The target was the bacterial CRISPR type III-B/RAMP module-associated protein Cmr5.

Target sequence: MANKTLEQEIAKFAYEKVKNSSENDKRNFKKLPALIITNGLIPTLAYYKEERNIYEAISDWLKNKKLIEGDALNYLLNSHSETLRRATLEVLKLSEYLKRFSEIEGE

Starting nanobody, numbered sequentially along the chain: QVQLQESGGGLVQAGGSLRLSCAASGHTFEDYTMGWFRQAPGKEREFVGAIVSALGITSYADSVKDRFTISRDNAKNTVYLEMNNLKPEDTAVYYCAANDIAISRFLNPGAIEYWGQGTQVTVSS

Predicted structure:
Amino acid sequence: MANKTLEQEIAKFAYEKVKNSSENDKRNFKKLPALIITNGLIPTLAYYKEERNIYEAISDWLKNKKLIEGDALNYLLNSHSETLRRATLEVLKLSEYLKRFSEIEGE
Amino acid sequence: QVQLQESGGGLVQAGGSLRLSCAASGHTFEDYTMGWFRQAPGKEREFVGAIVSALGITSYADSVKDRFTISRDNAKNTVYLEMNNLKPEDTAVYYCAANDIAISRFLNPGAIEYWGQGTQVTVSS
Repeated sequence: MANKTLEQEIAKFAYEKVKNSSENDKRNFKKLPALIITNGLIPTLAYYKEERNIYEAISDWLKNKKLIEGDALNYLLNSHSETLRRATLEVLKLSEYLKRFSEIEGE
Repeated sequence: QVQLQESGGGLVQAGGSLRLSCAASGHTFEDYTMGWFRQAPGKEREFVGAIVSALGITSYADSVKDRFTISRDNAKNTVYLEMNNLKPEDTAVYYCAANDIAISRFLNPGAIEYWGQGTQVTVSS
């Protein structure tokens, strides 16, 4: 029960972010899981600071999960490692759905 | 605290396949990103690929994409690298690597927390 609700929540959120996104946004969403794995969440946020749709997708999700308040990058830079670990796992989960939907929409 | 031991290296002909294993001890590796680097003679260690142990999400260097596959067995705390269609330029010492997911910076070898001892892979032409 709880797992189905969580997957539906993530899927709905990701779908809403992708359905009206630009081709540039979709390319960035497709790269997101790999970028987080290779560089970490904080450098990924910094990299996308000026890519508002990518940055806000991550930030809105983390606010939804109550893992940040205010600006995502500033908050996480000052957070404990446990919060950063939870945030990283949550964004990785989201990023797989963002990537998957971006692949579908772009075909 | 985390100890990594690679195995499965050896000599193989071009076009062949090889499977490397990396057994982790000291901690459950669910909170870790695990991965593989390689170092050819006279070159720097370079990223091959990584897997987020808790989620199974993978990333690969472009040079090995579609030829190499990383998988995990959480019950055995073991990560595998399946290498297919091997080429002479894949010849290197292969190192297992691990970072806490909170600091998951696999692009730069200097940011890696834990290294294995390495296992030699030699691909003859």

All structures and binding outcomes here came from computational prediction, and none was measured in an experiment.

The first design, p.Ser104Lys, ranked far worse than the starting nanobody, which remained the template. In CDR3, Ser104 had hydrogen-bonded to the backbone of target Ile37, while its own backbone bonded to target Gly40. Lysine kept no steady contact, and new packing by binder Ala102 and Arg105 did not compensate. A long, charged side chain probably fitted poorly so close to the target's main chain.

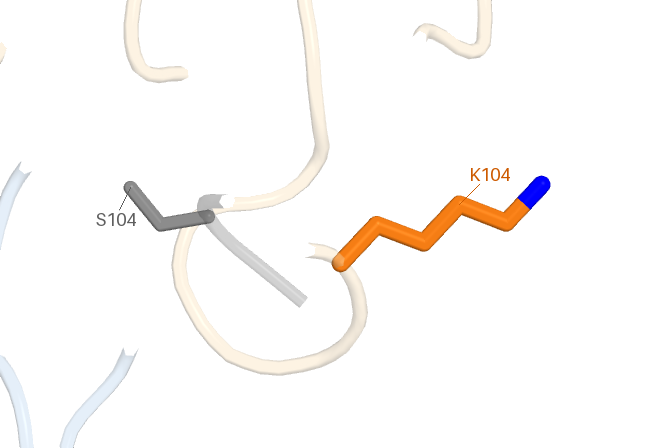
Position 104 in p.Ser104Lys, with the old binder laid onto the new pose and no target residue near enough to draw; close-ups show old side chains in gray, new ones in orange and target residues in blue. The close-ups each come from a single predicted structure, whose polar contacts are dashed; the description keeps to bonds found in a majority of the models.

The combination p.Asp31Asn + p.Ile101Leu + p.Leu107Gln also ranked far worse, and yielded no reliable pose. Asp31 in CDR1 had rested against target Arg85. In CDR3, Ile101 had covered target Arg85, Thr88, Leu89 and Leu92, and Leu107 had both packed and backbone-bonded against target Thr38. The damage could not be assigned to any one substitution.

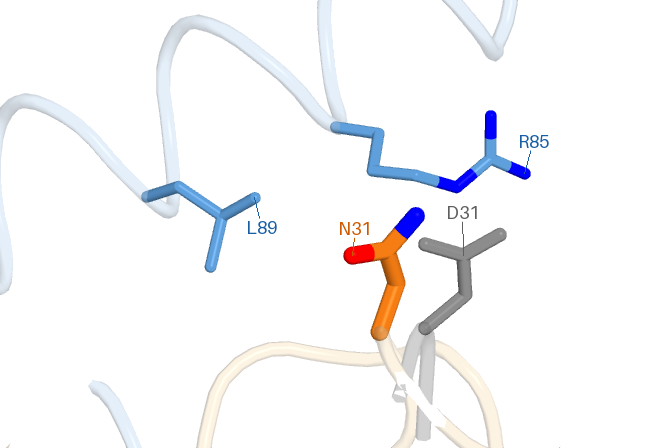
The p.Asp31Asn substitution with target Arg85 and Leu89, the variant laid onto the earlier design's pose.

With p.Ile101Gln, the design ranked far worse and could not be placed confidently on the target. The largely nonpolar helical surface under binder Ile101, including target Leu89 and Leu92, suited a hydrocarbon side chain. Burying an amide there probably cost it hydrogen bonds to water without supplying replacements.

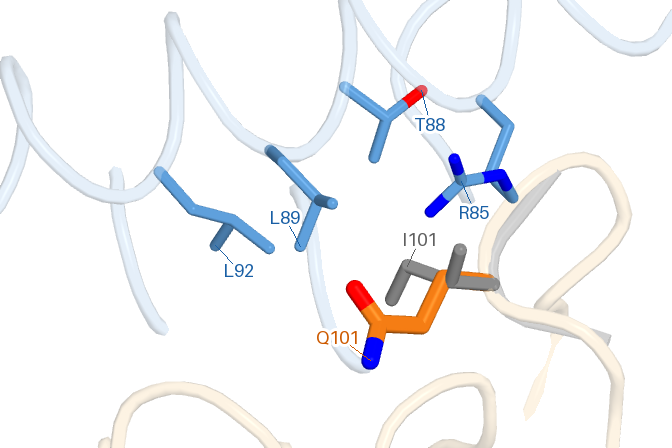
The p.Ile101Gln substitution with target Arg85, Thr88, Leu89 and Leu92.

Alone, p.Asp31Asn ranked about level with the template and was not kept. Asparagine lay against target Arg85 as aspartate had, so the negative charge appeared dispensable in this setting. This pointed to the other substitutions, or their combination, as the trouble in the earlier triple design.

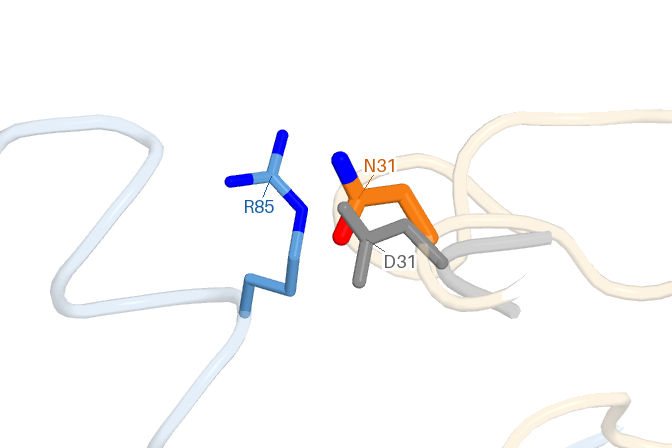
The p.Asp31Asn substitution beside target Arg85.

The p.Ser104Trp design ranked worse. Tryptophan gave up the serine's hydrogen bonds to target Ile37 and Gly40 and leaned on target Pro43 instead, while binder Ala102 picked up target Leu84. The ring found some nonpolar surface but, like lysine, seemed too large for the serine's place.

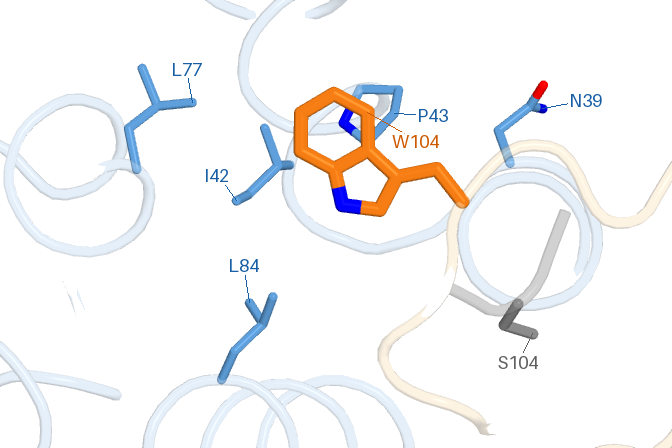
The p.Ser104Trp substitution with target Asn39, Ile42, Pro43, Leu77 and Leu84, the old binder laid onto the new pose.

In CDR2, p.Ile57Pro ranked far worse. Isoleucine had reached across target Ile37, Leu92 and Glu96, whereas proline touched only Glu96. Losing the hydrophobic partners was a likely cause, and proline's constraint on the backbone may have added to it.

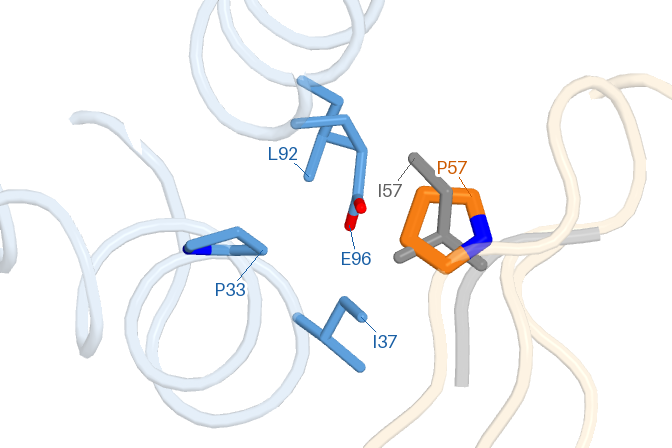
The p.Ile57Pro substitution with target Pro33, Ile37, Leu92 and Glu96.

Next came p.Thr33Trp, which ranked far worse and left the pose uncertain. Thr33 in CDR1 had only grazed target Ile37. A light contact need not mean spare room, and the bulky indole probably crowded the interface.

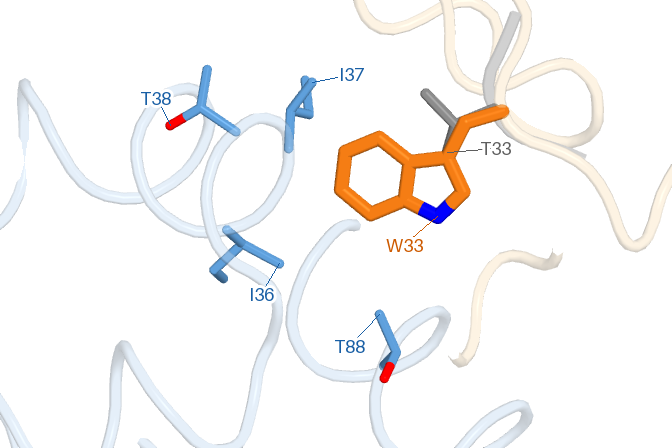
The p.Thr33Trp substitution with target Ile36, Ile37, Thr38 and Thr88.

The p.Leu107Ser design ranked better and became the template. Serine preserved both the packing against target Thr38 and the bond between the two backbones, and it added a hydrogen bond from its side chain to the Thr38 backbone. Leucine's bulk was apparently unnecessary here, while a small hydroxyl group could satisfy a polar main-chain atom of the target.

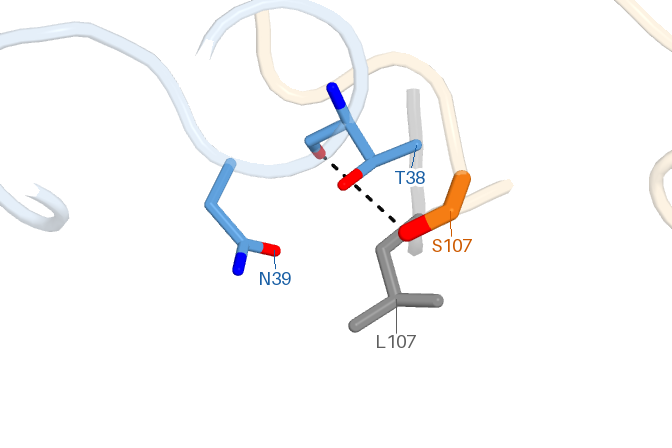
The p.Leu107Ser substitution with target Thr38 and Asn39.

Built on that template, p.Thr33Ile + p.Ser104Ile + p.Gly110Ala ranked worse. Binder Ile33 now packed against target Ile37. Binder Ile104 lay on target Ile37 and Gly40 and retained the backbone bond to Gly40, but could not make the serine's side-chain bond. Position 110 in CDR3 had no steady contact before or after. Added packing was therefore no guarantee of a gain, although the responsible substitution was not isolated.

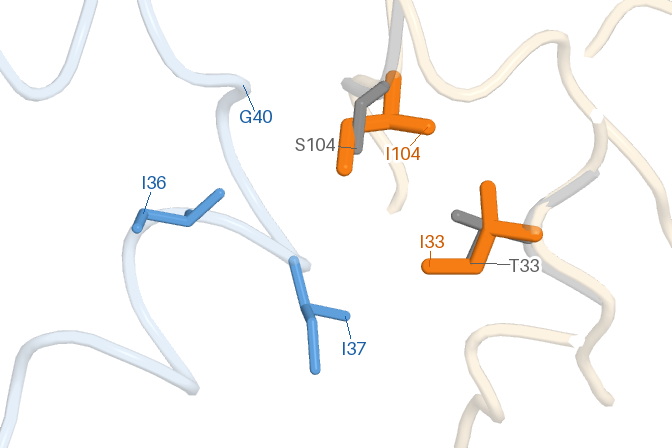
The p.Ser104Ile and p.Thr33Ile substitutions with target Ile36, Ile37 and Gly40.

The ranking was essentially unchanged by p.Leu55Val + p.Ser59Thr + p.Ile101Leu, and the template stayed. In CDR2, Val55 kept target Leu89 and Lys93 but lost Leu92, Thr59 lay on target Ala34 and Ile37 as serine had, and Ala54 gained target Leu89. In CDR3, Leu101 kept target Thr88 and exchanged Arg85 and Leu92 for Leu89, while Ala102 also left Arg85. These conservative changes were tolerated together, which cast suspicion on Gln107 in the earlier triple design without proving it responsible.

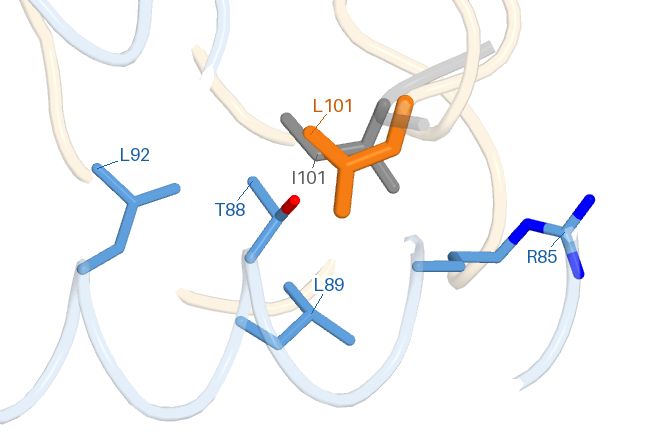
The p.Ile101Leu substitution with target Arg85, Thr88, Leu89 and Leu92.

For p.Phe106Ser the ranking was far worse, with no dependable pose. The only steady contact of this CDR3 phenylalanine had been a backbone hydrogen bond to target Thr38, which serine could also make in principle. The contacts thus did not explain the result, though the ring may have supported the loop's shape.

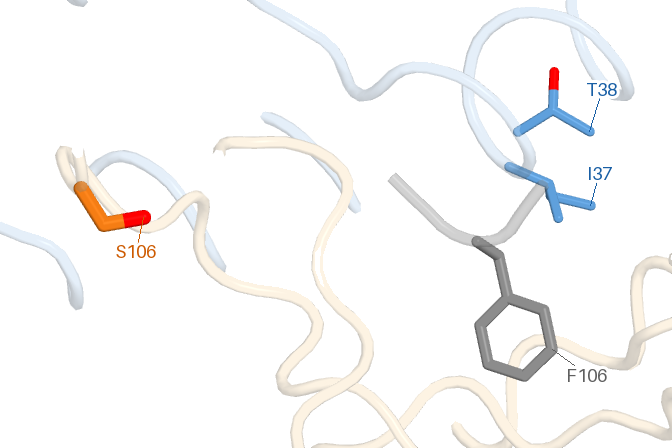
The p.Phe106Ser substitution with target Ile37 and Thr38, the variant laid onto the earlier design's pose.

The p.Val52Thr + p.Ile103Val + p.Ser107Pro design ranked far worse and had no settled position on the target. Val52 in CDR2 had packed against target Ile37 and Leu92, a nonpolar setting for threonine's hydroxyl. Ile103 in CDR3 had just brushed target Gly40. Proline at binder position 107 removed both the hydroxyl and the backbone NH, potential donors to target Thr38. Any of these changes could have contributed.

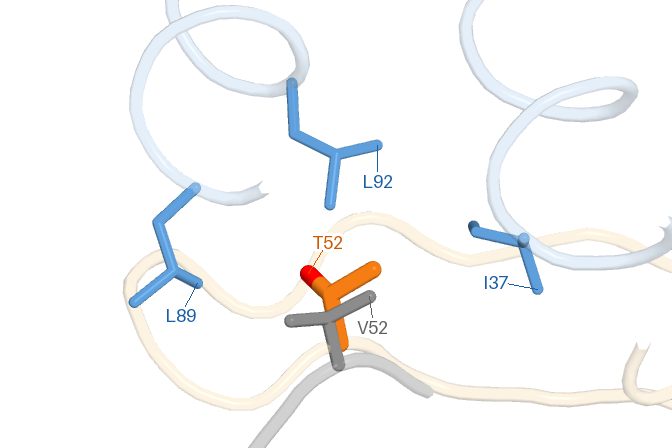
The p.Val52Thr substitution with target Ile37, Leu89 and Leu92, the variant laid onto the earlier design's pose.

A single substitution, p.Leu55Asn, ranked far worse, again without a trustworthy pose. Binder Leu55 had lain against target Leu89, Leu92 and Lys93. Asparagine is close to leucine in size but polar, and the smaller valine had been tolerated in combination, so nonpolar character seemed to be what mattered.

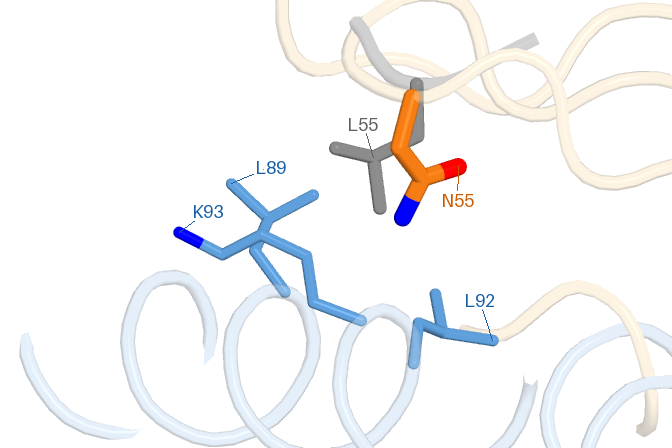
The p.Leu55Asn substitution with target Leu89, Leu92 and Lys93, the variant laid onto the earlier design's pose.

Within CDR3, p.Asp100Glu + p.Ile103Phe + p.Ser104Pro ranked better, and all three substitutions passed into the new template. Binder Glu100 had no steady contact, abandoning the aspartate's salt bridge to target Arg85. Binder Phe103 reached target Leu84, and Pro104 traded the serine's hydrogen bonds for packing along target Ile37, Thr38, Asn39 and Gly40.

Neighbouring binder residues adjusted too. Arg105 gained a backbone bond to target Thr38, Phe106 packed against it, and Ser107 now hydrogen-bonded to target Asn39. Ile101 and Ala102 left target Arg85, and Ile101 also lost target Leu92. A compact, rigid proline may have fitted where larger residues had not, with phenylalanine adding hydrophobic contact, but no substitution could be credited alone.

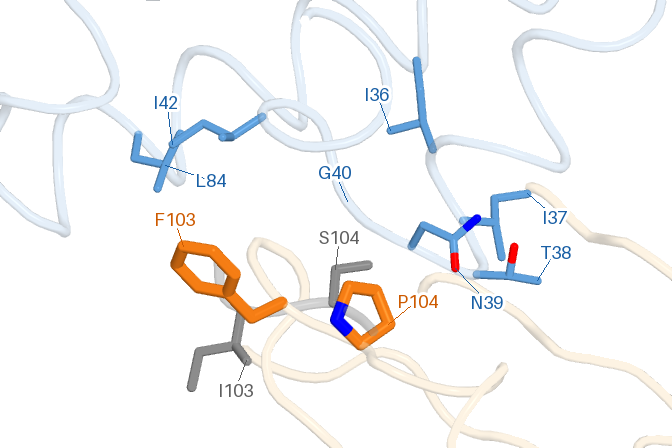
The p.Ser104Pro and p.Ile103Phe substitutions with target Ile36, Ile37, Thr38, Asn39, Gly40, Ile42 and Leu84.

Against this template, p.Thr33Glu + p.Phe103Thr + p.Ser107Gly ranked far worse. Binder Glu33 brought a charge against hydrophobic target Ile37, Thr103 lost target Leu84, and Gly107 made a backbone bond to target Thr38 in place of the serine's bond to Asn39. Binder Ile57 and Pro104 both came off target Ile37, and Pro104 off Thr38 as well. Renewed contact of binder Ile101 and Ala102 with target Arg85 did not offset these changes, whose separate costs were unknown.

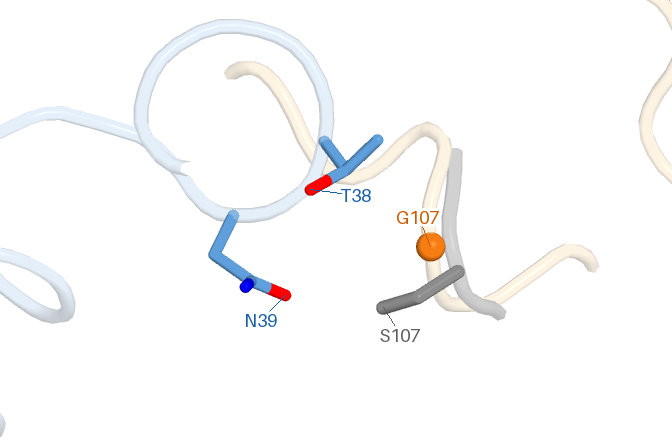
The p.Ser107Gly substitution with target Thr38 and Asn39.

The p.Leu55Phe design ranked far worse. Despite its size, the ring only skimmed target Leu89 and Leu92, where leucine had packed well. CDR3 contacts shifted too: Ile101, Ala102 and Pro104 lost target Thr88, Leu84 and Thr38 respectively, while Arg105 and Phe106 formed backbone bonds to target Ile37. Position 55 evidently needed a suitable aliphatic shape as well as hydrophobicity.

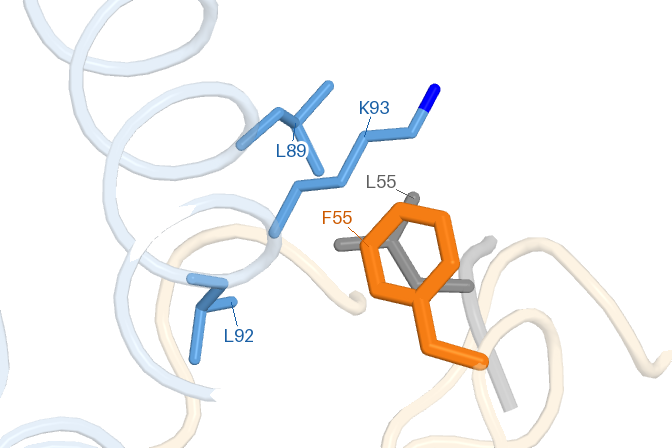
The p.Leu55Phe substitution with target Leu89, Leu92 and Lys93.

With p.Ala50Glu the ranking was far worse, and no convincing pose emerged. Ala50 in CDR2 had been at the very edge of contact with target Ile37. Glutamate probably forced both bulk and charge into a tight, nonpolar space.

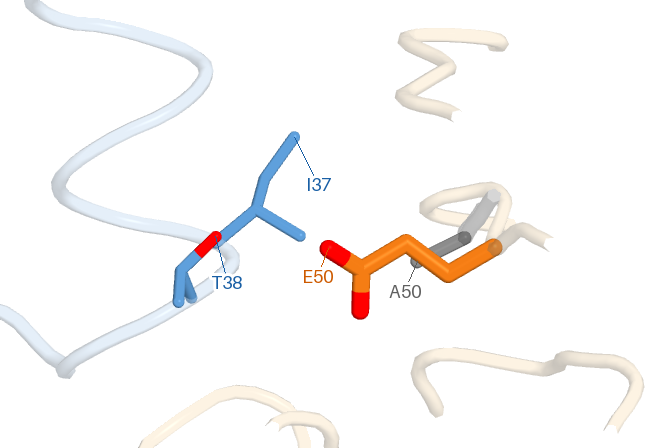
The p.Ala50Glu substitution with target Ile37 and Thr38.

The p.Arg105Tyr design ranked about the same as the template, which was retained. Binder Arg105 had engaged target Thr38 through its backbone, whereas tyrosine made only a glancing contact. Neither that bond nor the positive charge appeared essential.

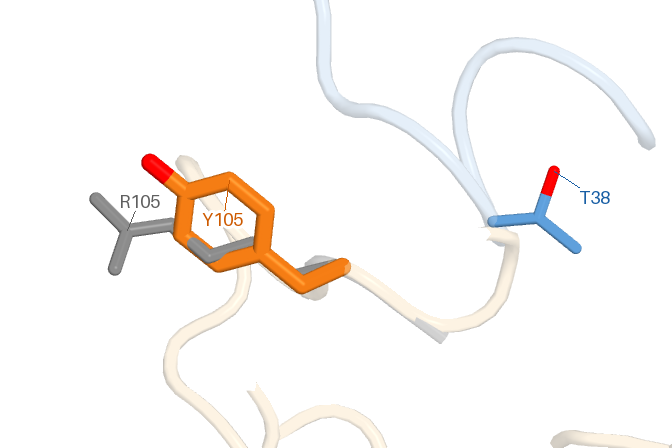
The p.Arg105Tyr substitution beside target Thr38.

The combination p.Val52Leu + p.Ile57Gly + p.Phe106Ile ranked far worse and gave no reliable pose. It enlarged binder Val52 against target Ile37 and Leu92, removed the Ile57 side chain that covered those same residues, and replaced the Phe106 ring beside target Thr38. The effects could not be separated, although single substitutions had already shown positions 57 and 106 to be sensitive.

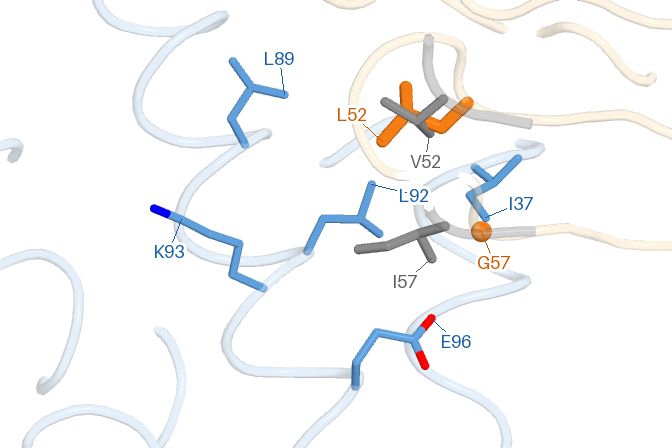
The p.Ile57Gly and p.Val52Leu substitutions with target Ile37, Leu89, Leu92, Lys93 and Glu96.

The best design overall was p.Asp100Glu + p.Ile103Phe + p.Ser104Pro + p.Leu107Ser. It ranked far better than the starting nanobody, and its interface was predicted with confidence.

Final sequence: QVQLQESGGGLVQAGGSLRLSCAASGHTFEDYTMGWFRQAPGKEREFVGAIVSALGITSYADSVKDRFTISRDNAKNTVYLEMNNLKPEDTAVYYCAANEIAFPRFSNPGAIEYWGQGTQVTVSS

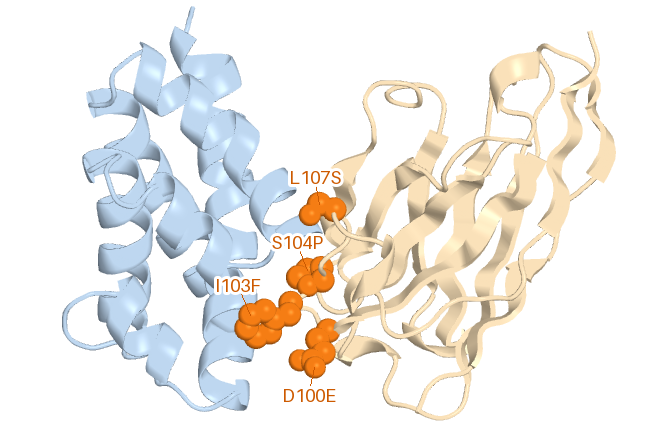
The whole final complex, with the target in pale blue, the binder in pale orange and side chains that differ from the start as orange spheres.

The predictions favored aliphatic side chains over the target's helical patch of Ile37, Thr88, Leu89 and Leu92. Binder Val52, Leu55, Ile57 and Ile101 supplied them, with Ser59 on target Ala34 and Ile37 and framework Phe47 on target Thr38. Valine at 55, threonine at 59 and leucine at 101 were tolerated together.

Along target Ile37 to Gly40, the predictions favored a close-fitting CDR3 with a compact residue at 104, phenylalanine at 106 and a small hydrogen-bonding serine at 107. Pro104 and Phe103, the latter joining Ala102 on target Leu84, were supported only as part of a combination with Glu100. Binder Asp31 formed a salt bridge to target Arg85 in the final model, but the best design did without the original one from position 100, and position 105 accepted tyrosine.

The changes to avoid, for predicted binding, were polar amides at binder positions 55 and 101, an aromatic ring at 55, proline at 57, serine at 106, and large or charged side chains in the apparently confined spaces at 33, 50 and 104.